# Side-chain swaps in a minibinder against a Nitrospira phosphotransferase

The target is a phosphotransferase from Nitrospira, possibly a single domain of it.

Target sequence: MLNKDELGELLPHAGAMRLLDCVERWDHEAIRCRTRSHRDPANPLRHGERLDAVVGLEYAAQAVGVHMGLLAGRPLAGKSIGVVGGLRDVIFEADRLDDCLEDLTIDAARLFGDDRSSLYRFALSSGGRKVLSGRLSIFLESEPAWRTRAR

Starting binder sequence: NLLEEAKGLKVLVAPYSPVDENPEAPGAYANLVVILQKKNGDIIVFRIEVLYKEAEHVAKVLMSDDEEDEEEKIQIMKELLEFFNEVKAAN

Computed backbone of the complex, before any changes:
Amino acid sequence: MLNKDELGELLPHAGAMRLLDCVERWDHEAIRCRTRSHRDPANPLRHGERLDAVVGLEYAAQAVGVHMGLLAGRPLAGKSIGVVGGLRDVIFEADRLDDCLEDLTIDAARLFGDDRSSLYRFALSSGGRKVLSGRLSIFLESEPAWRTRAR
Amino acid sequence: NLLEEAKGLKVLVAPYSPVDENPEAPGAYANLVVILQKKNGDIIVFRIEVLYKEAEHVAKVLMSDDEEDEEEKIQIMKELLEFFNEVKAAN
């Protein structure tokens, strides 16, 4: 139900770091996003020609961020946001994302949380085949001043 | 101890991209994504907004295989672990 422009308003990313193309559906418990950016040679998370399957973890984090923004009814404060906290039960079914020929689907379901921290279960798939799954804890930091904090 | 934990980390990717239209401008920001793997296979993902020149340097060092960069690489990973623990404790 949300296009790229609408979901982009929910995340602080700009340009090619907006990895998701649309929100297909969402409710209070879950979100499904879709994208073709894993096949885009200009994807900023590529190393050489390769988009490593571990990059799928950032796709999951962006989908969760969008879902949290939708639940809050507004963008996540318009600030740079977030340290992805912990990842558990991570299972990789693919080695790399760039050779998945079909659109990438990102499913995330909220297991527990509030407006500052949440636990999600996520799964990425392409053409009905599992690519990556796991649980993701996300912590929202209102002032992401790594390296400038001690100054 | 965090230093020993940092020595056991593997850098999987450390890309960055500009936030601002002119990345050469003073004070321009970048998004830095660092994906680290622990010895036990667990993964930590950092997505932080920092000054573009800092992101460029950090990414270069983290992705370096040169022995002369090894000490700085370990120090950077230690600082990331410290930041991660600080954020966890706040939540």
């Amino acid at each position: 139900m949300l296009n790229k422009d609408e979901l982009g308003e929910l995340l602080p990313h700009a340009g090619a770091m907006r990895l998701l193309d649309c929100v297909e559906r969402w409710d209070h418990e879950a979100i499904r996003c879709r994208t073709r950016s894993h096949r885009d040679p200009a994807n900023p998370l590529r190393h050489g020609e390769r988009l490593d399957a571990v990059v799928g973890l950032e796709y999951a984090a962006q989908a969760v961020g969008v879902h949290m923004g939708l639940l809050a009814g507004r963008p996540l404060a318009g600030k740079s946001i977030g340290v992805v906290g912990g990842l558990r039960d991570v299972i990789f079914e693919a080695d790399r994302l760039d050779d998945c020929l079909e659109d990438l689907t990102i499913d995330a379901a909220r297991l527990f949380g509030d407006d500052r921290s949440s636990l999600y279960r996520f799964a990425l798939s392409s053409g009905g085949r599992k690519v990556l799954s796991g649980r993701l804890s996300i912590f929202l930091e209102s002032e992401p001043a790594w390296r400038t904090r001690a100054r | 101890n965090l230093l020993e934990e940092a020595k056991g980390l593997k850098v999987l990717v450390a890309p960055y991209s500009p936030v601002d239209e002119n990345p050469e401008a003073p004070g321009a920001y970048a998004n830095l994504v660092v994906i680290l793997q622990k010895k036990n296979g667990d993964i930590i993902v950092f997505r932080i907004e920092v000054l573009y020149k800092e992101a460029e340097h950090v990414a270069k060092v983290l992705m370096s295989d040169d022995e002369e960069d090894e000490e700085e690489k370990i120090q950077i990973m230690k600082e990331l672990l410290e930041f991660f623990n600080e954020v966890k404790a706040a939540n």

Every structure and outcome here comes from a model's prediction, not from an experiment.

## p.Leu32Ile

Swapping leucine for isoleucine in the binder's strand 3 leaves predicted binding about the same. Neither version docks reliably, so there are no contacts to compare. The starting binder remains the parent sequence, which changes only when a mutant beats it.

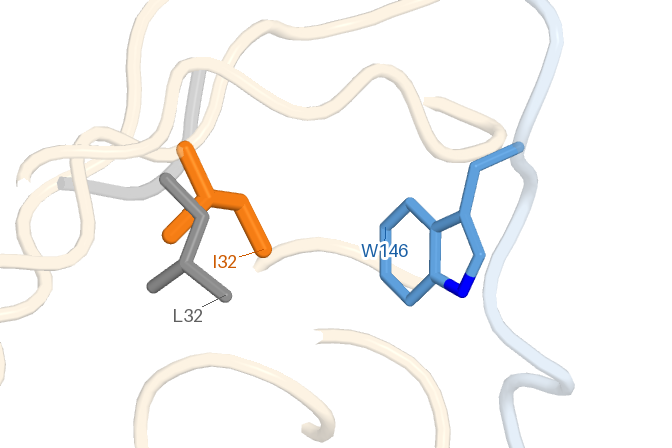
Binder swap p.Leu32Ile near target Trp146, with the old side chain gray, the new one orange and target residues blue. Throughout, dashed lines are the polar contacts of just the one model drawn; only those that persist from model to model count as bonds in the text.

## p.Leu12Ile

This strand 1 mutant comes out behind in the prediction. Isoleucine branches closer to the backbone than leucine, but without a dependable pose, contacts cannot explain the loss.

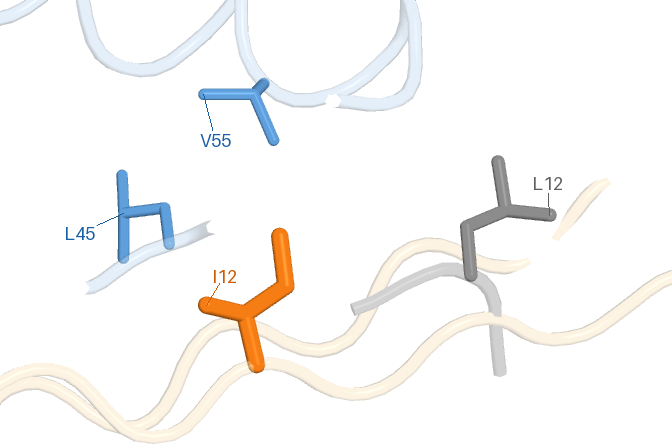
Binder swap p.Leu12Ile with target Leu45 and Val55, the old binder overlaid on the new pose.

## p.Ile35Val and p.Glu79Trp

Together, these swaps are predicted to weaken binding. One trims a strand 3 side chain, and the other replaces a helix 3 charge with a bulky ring. Docking stays uncertain, and neither can be blamed alone.

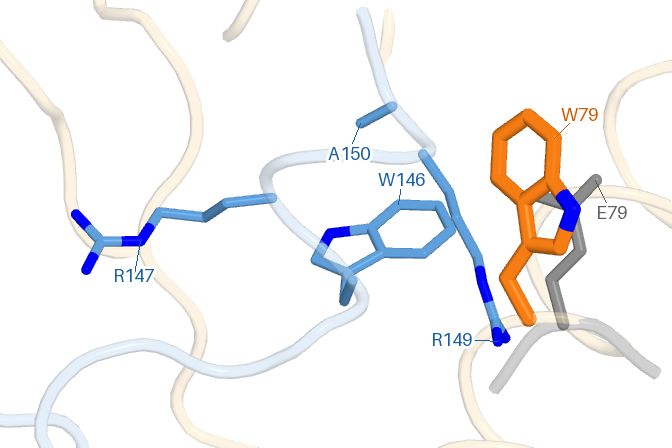
Binder swap p.Glu79Trp with target Trp146, Arg147, Arg149 and Ala150.

## p.Val87Trp

With tryptophan in place of this small helix 3 residue, the mutant is predicted to bind worse. No trustworthy pose emerges to show why.

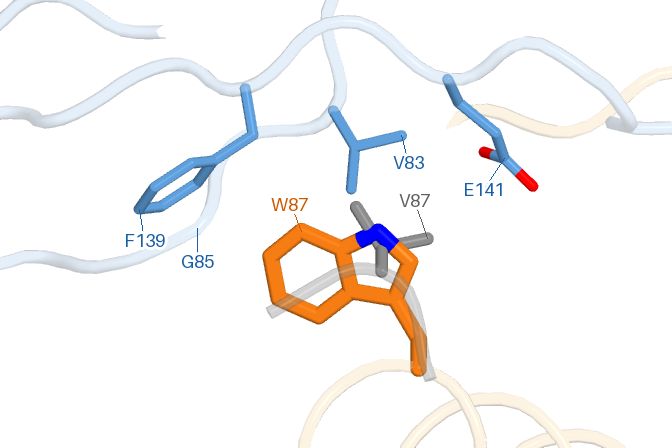
Binder swap p.Val87Trp with target Val83, Gly85, Phe139 and Glu141.

## p.Glu49Leu

Exchanging a negative charge for a hydrophobic side chain in strand 4 has a roughly neutral predicted effect. The binder's placement remains unresolved.

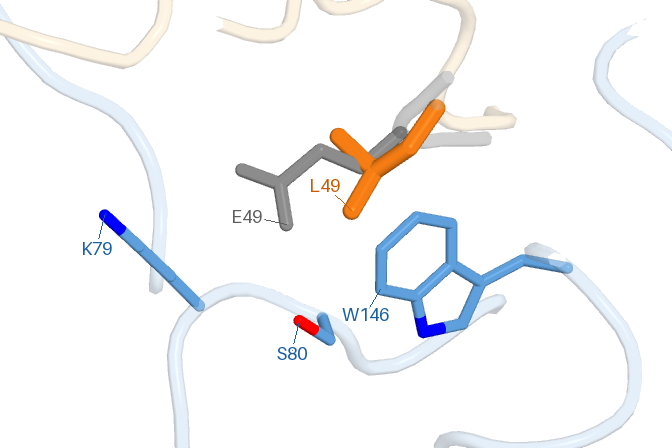
Binder swap p.Glu49Leu with target Lys79, Ser80 and Trp146.

## p.Phe83Met

This helix 3 mutant comes out about level in the prediction. The flexible methionine rests against target Trp146, whereas phenylalanine has no reliable placement, but that contact brings no clear advantage and the swap is dropped.

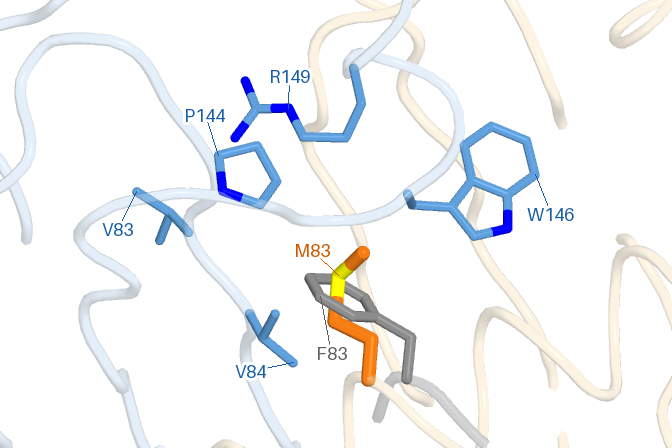
Binder swap p.Phe83Met with target Val83, Val84, Pro144, Trp146 and Arg149.

## p.Leu80Tyr

Tyrosine at this helix 3 position is predicted to diminish binding. Its ring may be too bulky or polar here, though the docking is too uncertain to tell.

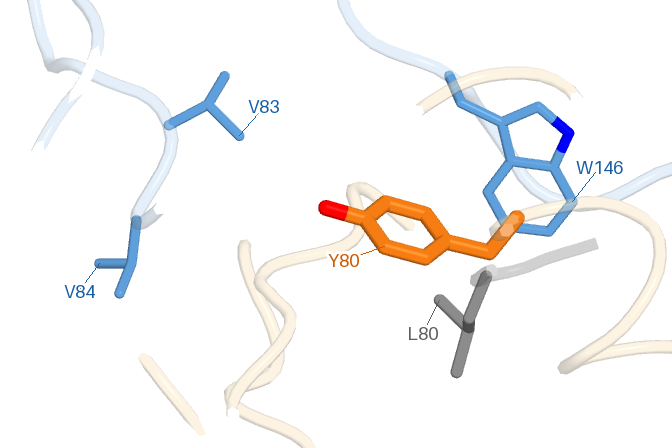
Binder swap p.Leu80Tyr with target Val83, Val84 and Trp146.

## p.Val45Leu

Lengthening this strand 4 side chain by one carbon is predicted to strengthen binding greatly. Unlike the valine version, the mutant has a well-defined pose: binder Leu45 touches Ala61 in a target helix, and its backbone hydrogen-bonds to that of Gly85 in a target strand.

Valine could make the same backbone bond, so the likely benefit is leucine's reach, which may let the side chain meet the helix while the strands pair. This mutant becomes the parent sequence.

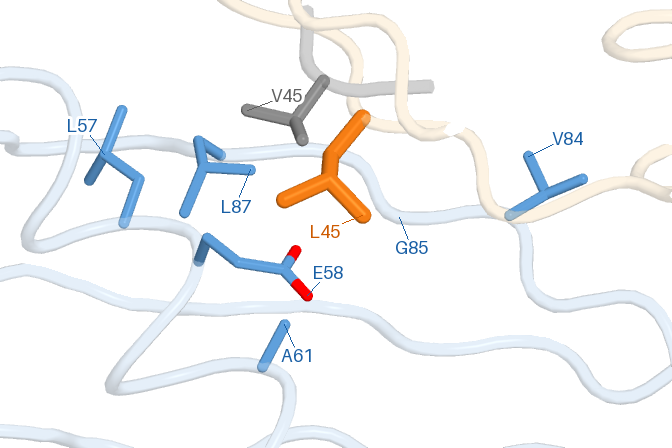
Binder swap p.Val45Leu with target Leu57, Glu58, Ala61, Val84, Gly85 and Leu87.

## p.Phe83Tyr

Adding a hydroxyl to this helix 3 ring has a positive predicted effect. Phenylalanine lies against target Val84 and Glu141, while tyrosine lies against Val84 and Trp146. Elsewhere, binder Ile43 gains contact with target Val90, and binder Glu54 forms a salt bridge with target Arg147.

Methionine also reaches Trp146, without benefit in the starting background, so the gain may depend on keeping a ring against Val84 or on those wider adjustments. The swap is carried forward.

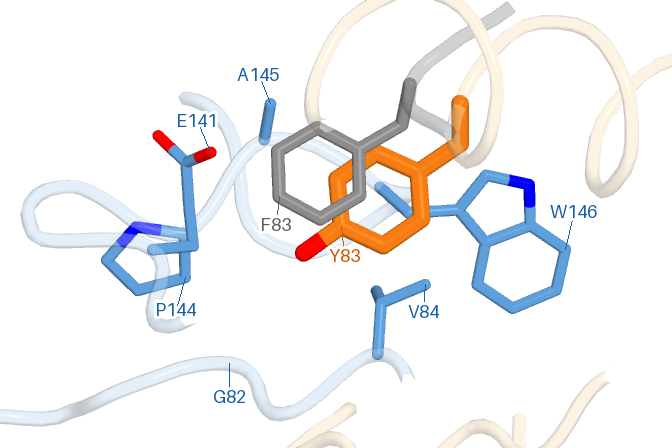
Binder swap p.Phe83Tyr with target residues including Val84, Glu141 and Trp146.

## p.Glu54Leu and p.Asn91Lys

This double mutant comes out far behind in the prediction. In helix 2, binder Leu54 still touches target Arg147 but cannot form glutamate's salt bridge. At the binder's C-terminus, Lys91 keeps the contact with target Phe139 and adds a hydrogen bond to the backbone of target Leu140, yet brings a positive charge close to target Arg116.

Both swaps plausibly spoil the charge match with the target's arginines, and their shares cannot be separated.

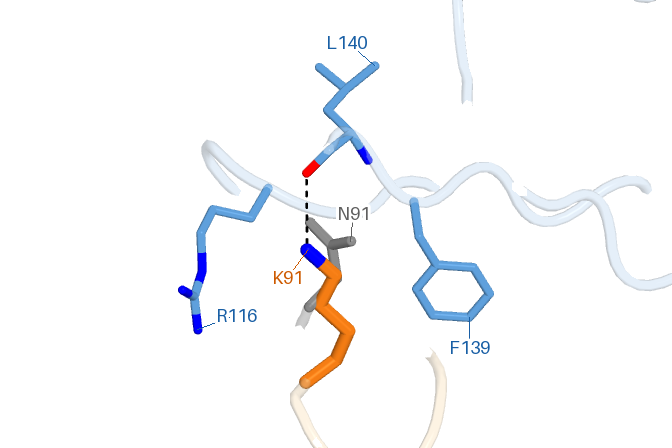
Binder swap p.Asn91Lys with target Arg116, Phe139 and Leu140.

## p.Phe84Thr

Threonine at this helix 3 position is predicted to weaken binding sharply. Phenylalanine covers target Val84 and Gly86, whereas threonine touches only Gly85. The pose shifts too: binder Leu12 moves from target Val54 to Val55, and binder Ile43 loses target Leu57.

Glycines leave a strand's backbone exposed, and a broad ring probably covers that flat surface as a small polar side chain cannot.

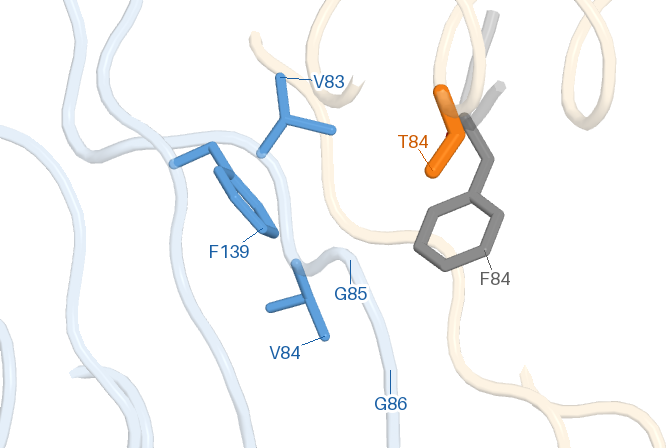
Binder swap p.Phe84Thr with target Val83, Val84, Gly85, Gly86 and Phe139.

## p.Val13His and p.Tyr29Arg

These paired swaps are predicted to boost binding. In strand 1, binder Val13 sits against target Asp52 and Val54, while histidine instead hydrogen-bonds to the backbone of target Leu45, in a loop. Binder position 29, in strand 3, makes no lasting target contact with either side chain. Binder Ile35 loses its contact with target Leu57, as does binder Arg47 with target His13.

The new hydrogen bond is a plausible cause, but an indirect effect of the arginine cannot be excluded. Both swaps join the parent sequence.

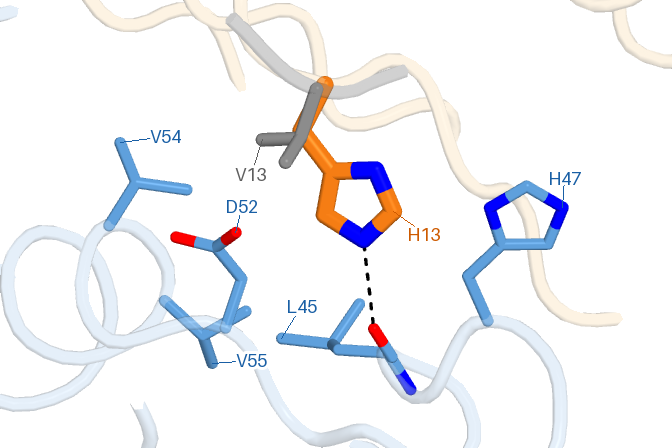
Binder swap p.Val13His with target Leu45, His47, Asp52, Val54 and Val55.

## p.Ile35Leu and p.Leu45Lys

The predicted effect of this pair is strongly negative. Binder Leu35 keeps target Val54 and adds Leu57. Binder Leu45, which in the parent sequence leans on target Leu57 and Glu58, gives way to a lysine that touches Ala61 and forms a salt bridge with Glu58. The backbone bond to target Gly85 survives.

However, binder Arg47 loses its own bridge to Glu58. Lysine seems to sacrifice hydrophobic packing merely to replace an existing charge pair, although it is not tested alone.

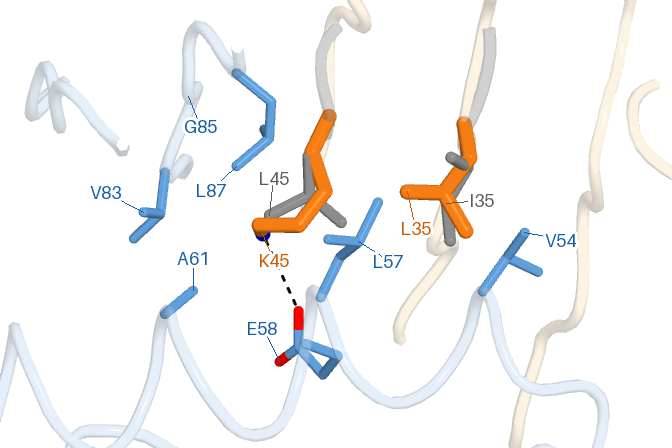
Binder swaps p.Leu45Lys and p.Ile35Leu with target residues including Val54, Leu57, Glu58 and Ala61.

## p.Leu80Ile

This mutant is predicted to bind about as well as the parent sequence, which stays in place. Both isomers meet target Trp146 from helix 3, and contacts gained and lost elsewhere appear to balance. Given tyrosine's earlier result, a medium-sized aliphatic side chain may suit this position.

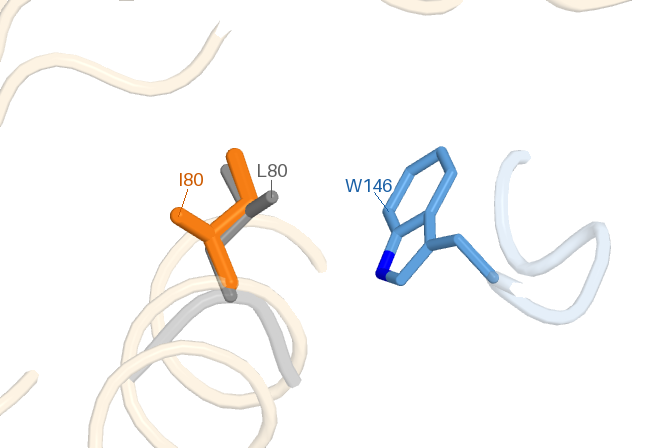
Binder swap p.Leu80Ile with target Trp146.

## p.Leu12Ile in the current parent sequence

In this background, the strand 1 swap is again predicted to diminish binding. Either side chain touches target Val54, so the local contact does not explain the result. Among several changes farther away, binder Ile43 loses target Val90 and Phe92, suggesting that altered branching disturbs how the sheet sits.

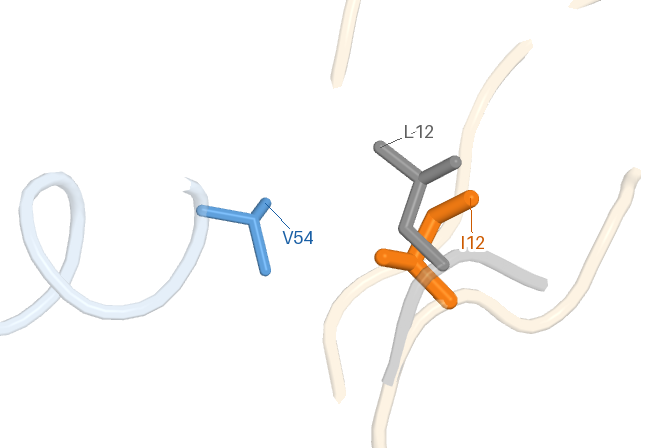
Binder swap p.Leu12Ile with target Val54.

## p.Ile48Met and p.Phe84Tyr

Predicted binding hardly changes with these two swaps, and neither is kept. In strand 4, methionine meets target Trp146 just as isoleucine does. Tyrosine preserves phenylalanine's contacts with target Val84 and Gly86, consistent with a need for an aromatic ring there.

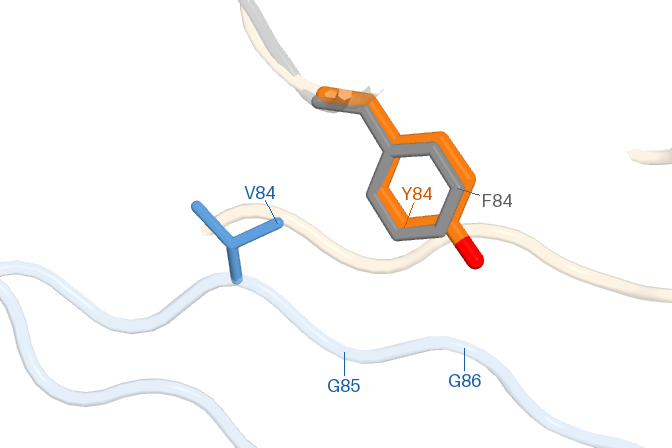
Binder swap p.Phe84Tyr with target Val84, Gly85 and Gly86.

## p.His13Glu and p.Ile43Trp

This combination comes out behind in the prediction. Binder Glu13 gives up histidine's bond to the backbone of target Leu45, instead touching target Leu45 and Val55 and hydrogen-bonding to His47. In strand 4, binder Trp43 retains isoleucine's contacts with target Leu57, Leu87, Val90 and Phe92 and adds Val54, which binder Ile35 loses.

Crowding by the large ring or loss of the original hydrogen bond could be responsible. Extra contacts alone do not ensure a better prediction.

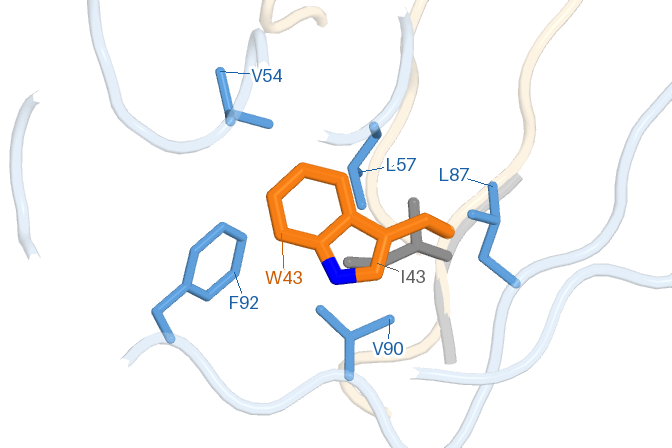
Binder swap p.Ile43Trp with target Val54, Leu57, Leu87, Val90 and Phe92.

## The design with p.Val13His, p.Tyr29Arg, p.Val45Leu and p.Phe83Tyr

The best design overall carries these four swaps. It has a confidently modelled interface and is predicted to bind far better than the start.

Final sequence: NLLEEAKGLKVLHAPYSPVDENPEAPGARANLVVILQKKNGDIILFRIEVLYKEAEHVAKVLMSDDEEDEEEKIQIMKELLEYFNEVKAAN

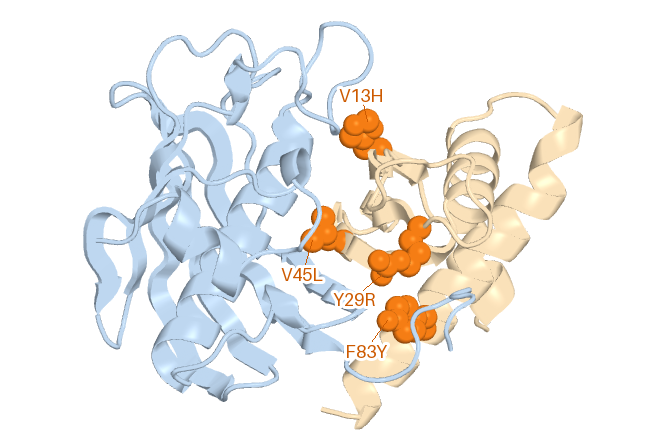
The whole final complex, with the target pale blue, the binder pale orange and side chains that differ from the start as orange spheres.

## What this target wants from a binder

The predictions favor a binder strand that pairs with the target's backbone, joining binder Ile43, Leu45 and Arg47 to target Leu87, Gly85 and Val83, respectively. Leucine at binder position 45 has the clearest support, while Ile43 fills a hydrophobic patch and Arg47 pairs with target Glu58.

On helix 3, they favor tyrosine at 83 and an aromatic ring at 84, both over target Val84, with leucine or isoleucine at 80 against target Trp146. On strand 1, they favor Leu12 and His13, the latter tested only alongside Arg29. Binder acids complement the target's arginines, with Asp42 meeting Arg88, and Glu54 and Glu79 meeting Arg147.

Single swaps argue against binder Thr84 and Ile12 and, in the starting background, Tyr80 and Trp87. Paired swaps suggest, less firmly, avoiding lysine at 45 or 91, loss of the acid at 54, and tryptophan at 43 combined with glutamate at 13.